# Substitutions in a minibinder against a Clostridium JAB domain-containing protein

Our target is a JAB domain-containing protein from Clostridium.

Target sequence: MEKYKIDDRTNLIISNLAIKKLNKYRQLGRMKENGGILLGKIKADFSEFIICDISEPCEKDKKFRYGFVRNKENAQKIINEVWKNSNGEVVYIGEWHSHPECNPKPSHVDNELIIRCSKEISNLPTFIFLIIIGQDGSKYISCKKVGTDDLKELNKEE

Starting minibinder: MTDKEYLKEFIKFAEEQEKTPDEVKKALEYLKKVEKKGFDKLTMFQQLDYVVAKNLLKDYIKENQ

This is the structural model for those sequences.
Amino acid sequence: MEKYKIDDRTNLIISNLAIKKLNKYRQLGRMKENGGILLGKIKADFSEFIICDISEPCEKDKKFRYGFVRNKENAQKIINEVWKNSNGEVVYIGEWHSHPECNPKPSHVDNELIIRCSKEISNLPTFIFLIIIGQDGSKYISCKKVGTDDLKELNKEE
Amino acid sequence: MTDKEYLKEFIKFAEEQEKTPDEVKKALEYLKKVEKKGFDKLTMFQQLDYVVAKNLLKDYIKENQ
């Protein structure tokens, strides 16, 4: 698993399962962009956000070399099943997609995606995340604090 | 106790408190809407809202016992 510090009191954990799936969908060669949603838990005291899994791309997604639009109905179907099976503990906590370069950085469109998603969430204090997986297996990870302008890159703890 | 049973008890406890922070009030109002709408009818973003609201209320109750 990988651990990232959000602030002095709060960490992001990425499970081995989520890491394995992100690496599976790296954008190699002439592949089109892949993407999906992040599935996770929030510890009751908000000290840890845990990405347990990711949704995998499906045939109904709109995929381009430099763009990805997830199918809303498929995403909702996936998370409804996970919601039910986890007794309401595992929920949507962000977005992921691939980039064809090494050491990926977000475009303006990528940042606008997570900002738009944050606006769909009520003004309760929480975070959602963006993960971009590069062709070399490196990841860009950012944290959007809901209800604020705060959007920042997270660095892996060693 | 199920999340549904917890929700009702948490709402009653929070409403009995003399002084409730604004974010807990917002969480309480959201949980009342979920009770009325039903857990099976929540959208993806509403499911996240529910977990956040539930955690805020649980934390508040723990601090005030």

Every structure and outcome we discuss is a computed view of the interface, and none comes from a laboratory measurement.

## Gln47 to Trp and Val52 to Thr

We begin with Gln47 to Trp and Val52 to Thr, both in the binder's third helix. Against the starting design, our reference, the pair is predicted to be damaging. Gln47 hydrogen-bonds to the target's Asn80 and rests on Trp83. Tryptophan keeps Trp83 and reaches Ile79 and Val91, but gives up that bond. Val52 sits against the target's Phe46, Leu124 and Thr126, whereas threonine loses Thr126 and brings a hydroxyl into mostly nonpolar surroundings. Either change could be responsible, and we keep neither.

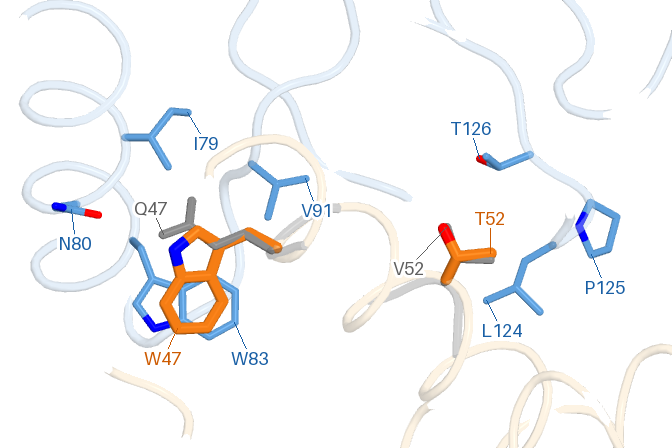
Gln47 to Trp and Val52 to Thr near the target's Asn80, Trp83, Leu124 and Thr126, with old side chains in gray, new ones in orange and target residues in blue. Here and below, any dashes link polar atoms that lie close in one sampled model; the text goes by what most predictions agree on, which may be fewer bonds.

## Phe45 to Ile and Gln47 to Arg

Combining Phe45 to Ile with Gln47 to Arg is predicted to be severely damaging. Early in the third helix, Phe45 lies against the target's Tyr92, Cys117, Glu120 and Ile121, and isoleucine no longer reaches Cys117. Arginine retains the contacts of Gln47, though the binder's Asn55 loses its hydrogen bond to the target's Lys43 backbone. A smaller, branched residue may fill the phenylalanine site poorly, but this variant cannot separate the substitutions.

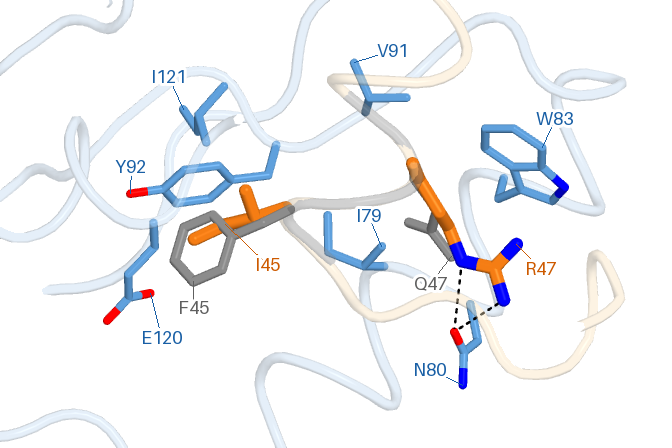
Phe45 to Ile and Gln47 to Arg, with the target's Asn80, Trp83, Tyr92 and Ile121.

## Asp3 to Glu and Gln47 to Arg

With Asp3 to Glu as its partner, Gln47 to Arg is predicted to be tolerated. Asp3, in the first helix, only grazes the target's Asn87 and Gly88, and glutamate makes no lasting contact. Arginine suits the mixed surface at position 47: its tip bonds to the target's Asn80, while its long chain can lie along Ile79 and Trp83. With no clear gain, the reference stands.

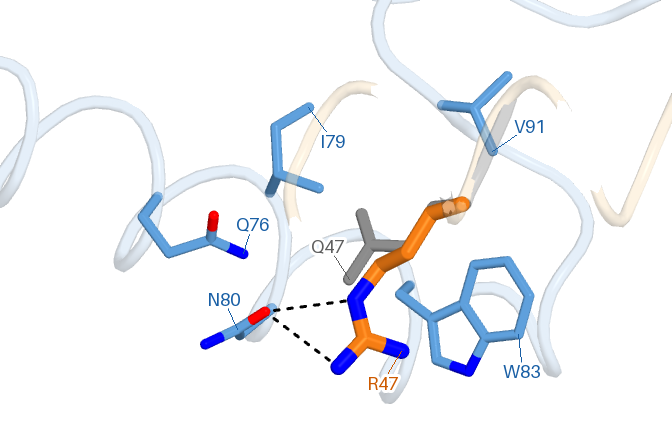
Gln47 to Arg beside the target's Ile79, Asn80 and Trp83.

## Thr43 to Gln and Lys54 to His

Next come Thr43 to Gln and Lys54 to His, predicted to be neutral together. In the loop before the third helix, Thr43 hardly meets the target's Gln76, while the longer glutamine leans on it and forms a hydrogen bond. Along the helix, histidine loses the faint contact of Lys54 with the target's Gly88. The added bond brings no net benefit, and we leave both behind.

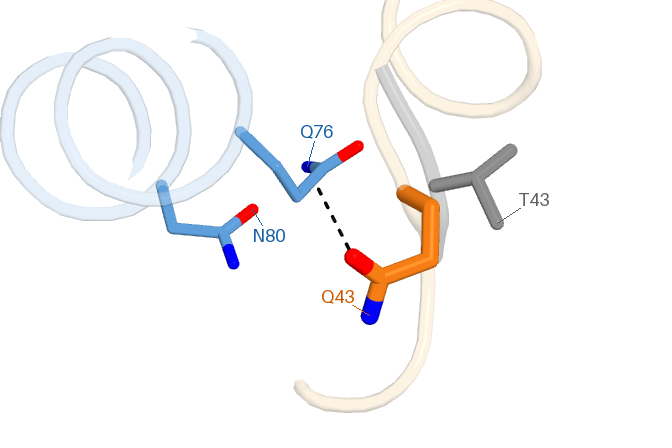
Thr43 to Gln near the target's Gln76 and Asn80.

## Val51 to Ser

Val51 to Ser is predicted to be tolerated. Valine, midway along the third helix, touches the target's Ile42 and Val91, and serine keeps only Val91. The binder's Leu48 also slips off Val91. We might expect a cost from placing a small polar residue here, but none emerges, so this packing seems dispensable. The reference retains valine.

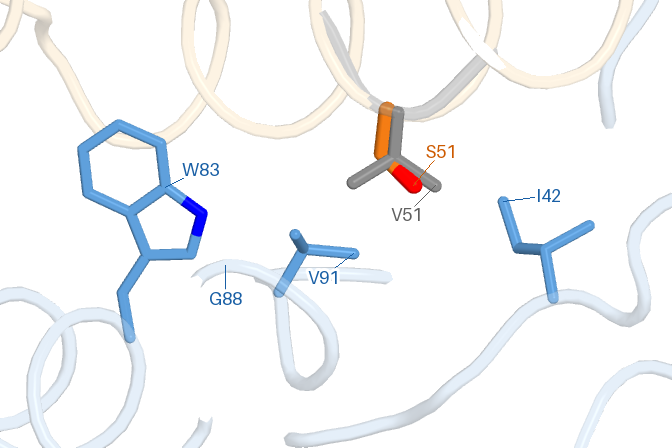
Val51 to Ser, with the target's Ile42, Trp83 and Val91.

## Gln47 to Met

The prediction for Gln47 to Met is essentially no change. Methionine cannot reproduce the hydrogen bond to the target's Asn80, but its flexible chain settles against Ile79, Asn80 and Trp83. We can infer that the bond is optional, at least when suitable packing replaces it. Glutamine stays for now.

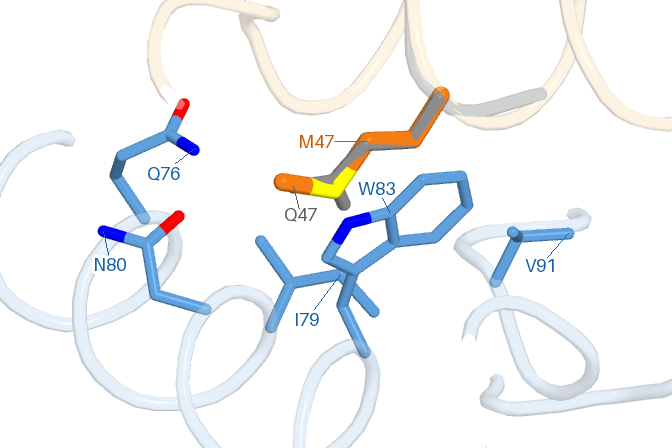
Gln47 to Met alongside the target's Ile79, Asn80 and Trp83.

## Asp3 to Leu

Asp3 to Leu is predicted to be advantageous. Leucine loses the aspartate's marginal approach to the target's Asn87 and Gly88 and makes no steady contact of its own, so the interface does not explain the gain. Removing a negative charge, which glutamate preserved, or altering the first helix might matter, but that is conjecture. This variant becomes the reference.

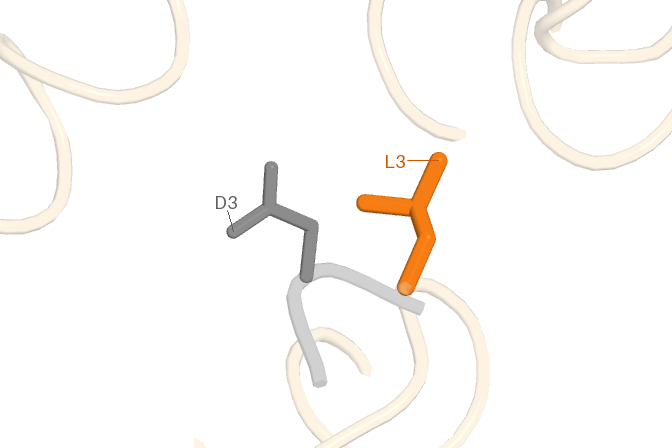
Asp3 to Leu, with the old binder laid onto the new pose and no target residue close enough to draw.

## Glu35 to Leu and Gln47 to Arg

On the Leu3 reference, Glu35 to Leu with Gln47 to Arg is predicted to be tolerated. Position 35, in the second helix, has no persistent target contact with either side chain. Arginine again adds the target's Ile79 while holding Asn80 and Trp83. The binder's Leu42 trades packing on Trp83 for a backbone hydrogen bond to the target's Gln76. These shifts leave us level, and neither substitution is adopted.

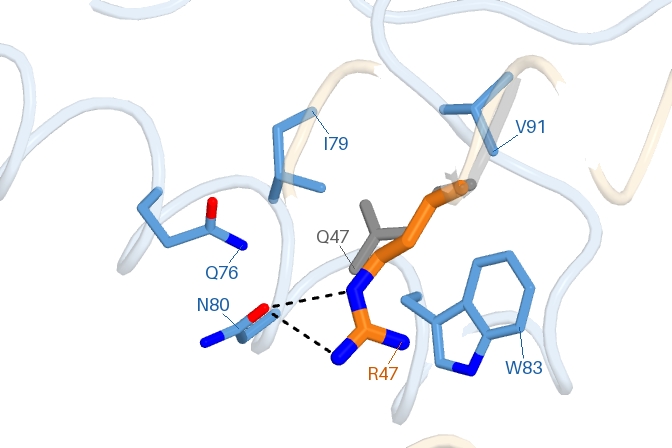
Gln47 to Arg among the target's Gln76, Ile79, Asn80 and Trp83.

## Ala53 to Gln and Asp59 to Asn

Together, Ala53 to Gln and Asp59 to Asn are predicted to be damaging. Both lie in the third helix. Glutamine, like alanine, just brushes the target's Leu124. Asp59 skims the target's Ala44 and Asp45, while asparagine donates a hydrogen bond to the Ala44 backbone. Meanwhile the binder's Leu56 loses the target's Leu124. That lost packing may matter, but we cannot assign it to either substitution. Both are dropped.

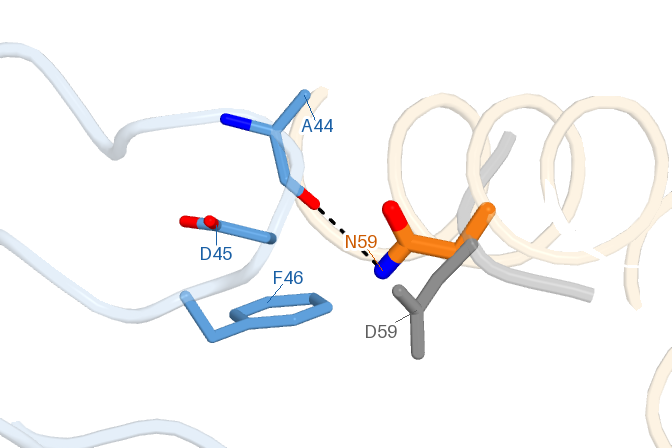
Asp59 to Asn next to the target's Ala44, Asp45 and Phe46.

## Lys26 to Arg

For Lys26 to Arg, the predicted effect is neutral. From the second helix, lysine only just reaches the target's Leu124. Arginine preserves the charge and hydrogen-bonds to the backbone of the target's Asn123. A bond at the rim probably competes with water and adds little, and we keep lysine.

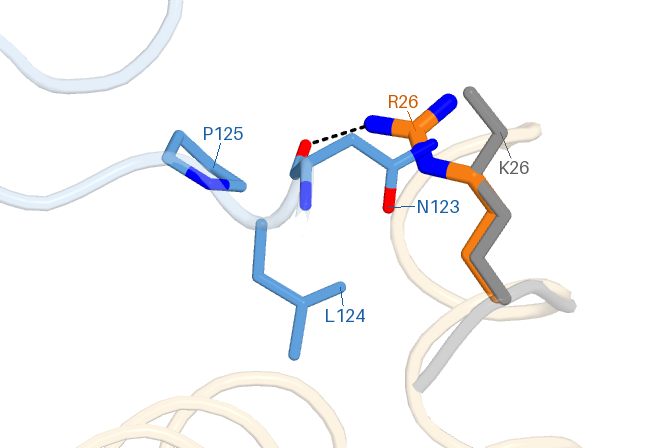
Lys26 to Arg near the target's Asn123, Leu124 and Pro125.

## Asp59 to Asn

On its own, Asp59 to Asn is predicted to be damaging. Once more, a glancing contact gives way to a hydrogen bond with the target's Ala44 backbone, and the binder's Met44 even gains packing on the target's Ala75 and Gln76. These contacts do not account for the decline. Aspartate stays, and we see that a richer set of contacts need not mean a better design.

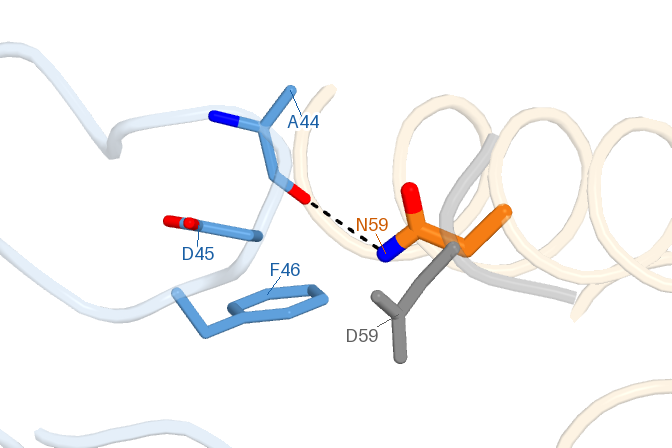
Asp59 to Asn by the target loop containing Ala44, Asp45 and Phe46.

## Gln47 to Tyr and Leu48 to Trp

Gln47 to Tyr with Leu48 to Trp is predicted to be highly damaging. Tyrosine lies on the target's Ile79, Trp83 and Val91 without bonding to Asn80. Next along the helix, Leu48 touches the target's Val91 and Ile121. Tryptophan extends that footprint to Ile42, Tyr92, Ile93 and Thr126, hydrogen-bonding to the threonine. Two bulky neighboring rings may crowd the interface, although neither is tested alone. The reference is unchanged.

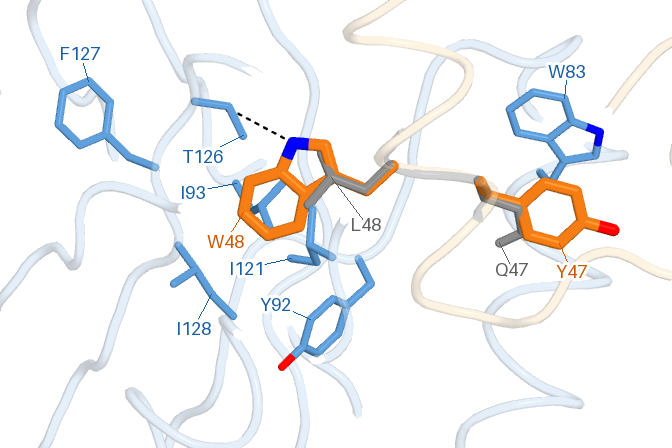
Gln47 to Tyr and Leu48 to Trp, with the target's Trp83, Tyr92, Ile93, Ile121 and Thr126.

## Val52 to Ile and Asn55 to Tyr

The prediction for Val52 to Ile plus Asn55 to Tyr is severe damage. Isoleucine keeps the valine's partners and adds the target's Ile42. A helical turn further on, Asn55 hydrogen-bonds to the backbone of the target's Ile42 and Lys43 and rests on Ala44 and Phe46. Tyrosine covers those residues but loses the bonds, and the binder's Leu56 leaves the target's Leu124. Covering backbone groups without satisfying them could be costly, as could the combined bulk. We reject the pair.

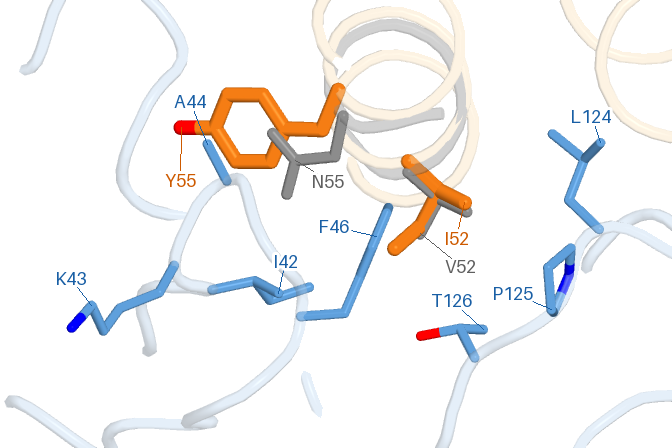
Val52 to Ile and Asn55 to Tyr against the target's Ile42, Lys43, Phe46 and Leu124.

## Gln47 to Arg and Leu48 to His

Pairing Gln47 to Arg with Leu48 to His is predicted to be advantageous. Arginine makes its familiar contacts with the target's Ile79, Asn80 and Trp83. Histidine gives up leucine's contact with the target's Val91, keeps Ile121, adds Ile93, and hydrogen-bonds to both Thr126 and the Tyr92 backbone.

A compact ring with two nitrogens may suit a site where polar groups lie among hydrophobic side chains. Earlier arginine variants showed no gain, but histidine is never tested without it, so the credit stays with the pair. Both join Leu3 in the new reference.

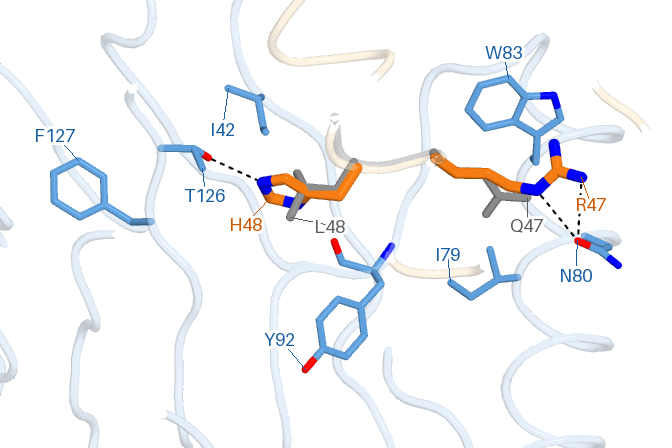
Gln47 to Arg and Leu48 to His, with the target's Asn80, Trp83, Tyr92 and Thr126.

## Lys26 to Arg and Tyr30 to Glu

In the second helix, Lys26 to Arg with Tyr30 to Glu is predicted to be strongly damaging. Arginine makes no steady target contact this time, and neither does position 30, before or after. Elsewhere, the binder's Met44 loses the target's Ala75, and Leu56 loses Leu124. Arg26 was neutral on an earlier reference, so perhaps replacing the aromatic tyrosine with a charge disturbs the binder's own packing. That remains an untested inference, and we keep neither.

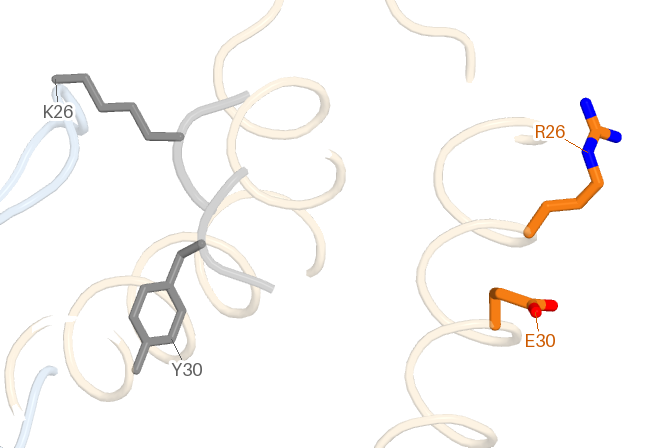
Lys26 to Arg and Tyr30 to Glu, with the old binder laid onto the new pose and no target residue near enough to show.

## Arg47 to Lys

Arg47 to Lys is predicted to be tolerated. Lysine lets go of the target's Ile79 but still bonds to Asn80 and lies on Trp83. Another long, flexible side chain apparently serves about as well, even beside His48. Arginine remains in the reference.

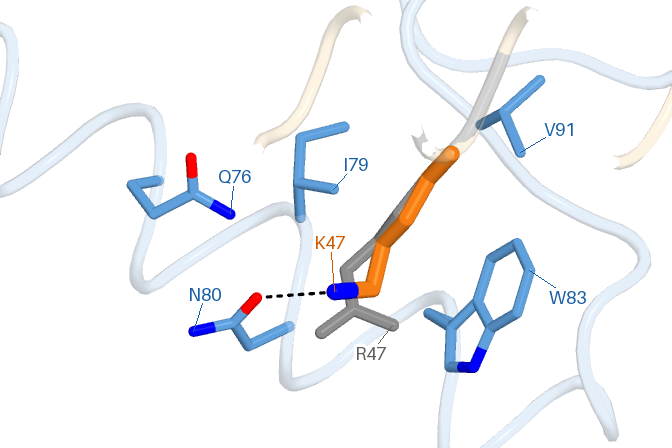
Arg47 to Lys beside the target's Ile79, Asn80 and Trp83.

## Asp49 to Ser and Asp59 to Asn

Asp49 to Ser and Asp59 to Asn are jointly predicted to be tolerated. In the third helix, Asp49 packs against the target's Ile121 and Ser122 and bonds to both the side chain and backbone of Ser122. Serine retains only the backbone bond. Asn59 again bonds to the target's Ala44, while the binder's His48 gains packing on the target's Ile42 and Thr126. The earlier cost of Asn59 is not apparent, perhaps because of serine or the changed reference. Neither is carried forward.

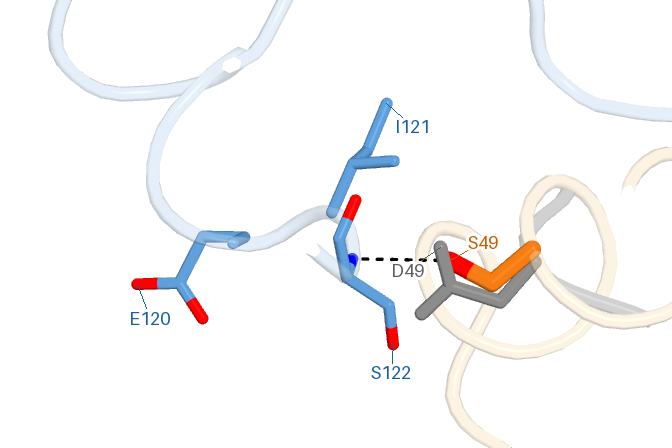
Asp49 to Ser near the target's Glu120, Ile121 and Ser122.

## Tyr50 to Phe and Asp59 to Glu

Little change is predicted for Tyr50 to Phe with Asp59 to Glu. Phenylalanine lies against the target's Trp83 as tyrosine does, suggesting that this third-helix position can spare its hydroxyl. Glutamate's extra length turns a passing contact with the target's Ala44 and Asp45 into packing. With no overall benefit, the reference holds.

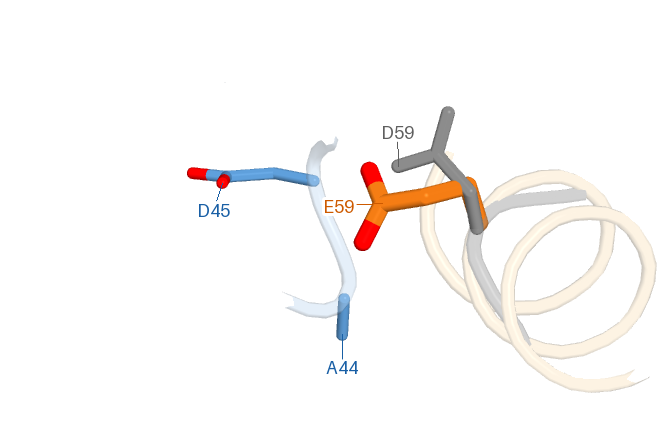
Asp59 to Glu beside the target's Ala44 and Asp45.

## Ala53 to Lys

Ala53 to Lys is predicted to be damaging. Where alanine scarcely reaches the target's Leu124, lysine lies against it and hydrogen-bonds to Ser122, while the binder's Arg47 loses the target's Ile79. The new contacts offer no clear explanation. The variant containing Gln53 also fared worse, so a small side chain may fit best here. We retain alanine.

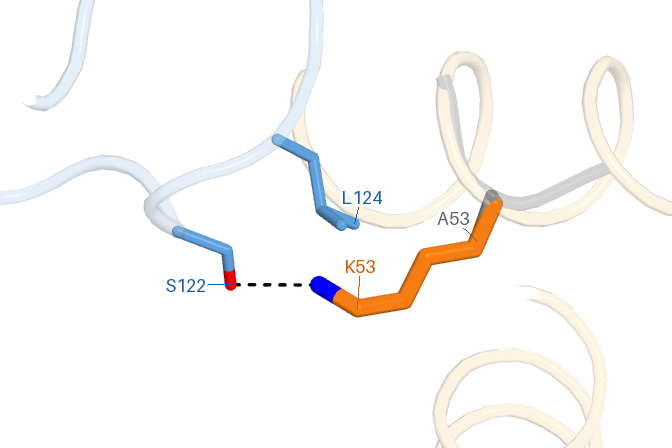
Ala53 to Lys, with the target's Ser122 and Leu124.

## What this target wants from a binder

The best design carries Asp3 to Leu, Gln47 to Arg and Leu48 to His. It is predicted to be far better than the start, with a confidently modelled interface.

Final sequence: MTLKEYLKEFIKFAEEQEKTPDEVKKALEYLKKVEKKGFDKLTMFQRHDYVVAKNLLKDYIKENQ

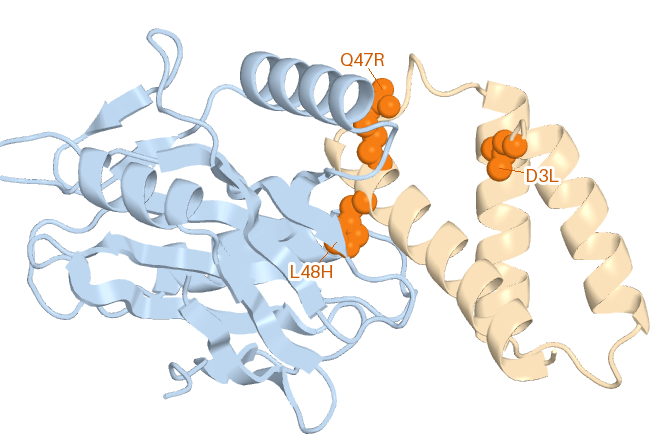
The final complex, with the target in pale blue, the binder in pale orange and side chains that differ from the start as orange spheres.

The predictions favor an interface carried by the binder's third helix. At its beginning, Met44 fills a hydrophobic site formed by the target's Ile37, Ala75, Ile79 and Tyr92, though it is never varied. The aromatic Phe45 beside it appears worth preserving. Position 47 accepts long, flexible side chains against the target's Asn80 and Trp83. With arginine or lysine there, His48 is favored, bonding to the target's Thr126 and Tyr92 backbone.

Further along, the favored design has a small Ala53, nonpolar Val52 and Leu56 against the target's Phe46 and Leu124, and the amide of Asn55 satisfying the backbone of the target's Ile42 and Lys43. There is more latitude elsewhere: serine is accepted at 51 and, in paired variants, serine at 49, phenylalanine at 50 and glutamate at 59. Away from the interface, the predictions favor Leu3 and suggest keeping Tyr30.

The predictions argue for caution with large aromatics at 47, 48 and 55, although each appears only in a paired variant, and with long side chains at 53 or asparagine alone at 59. Throughout, they favor side chains whose size and polarity match the site over those that merely touch more of the target.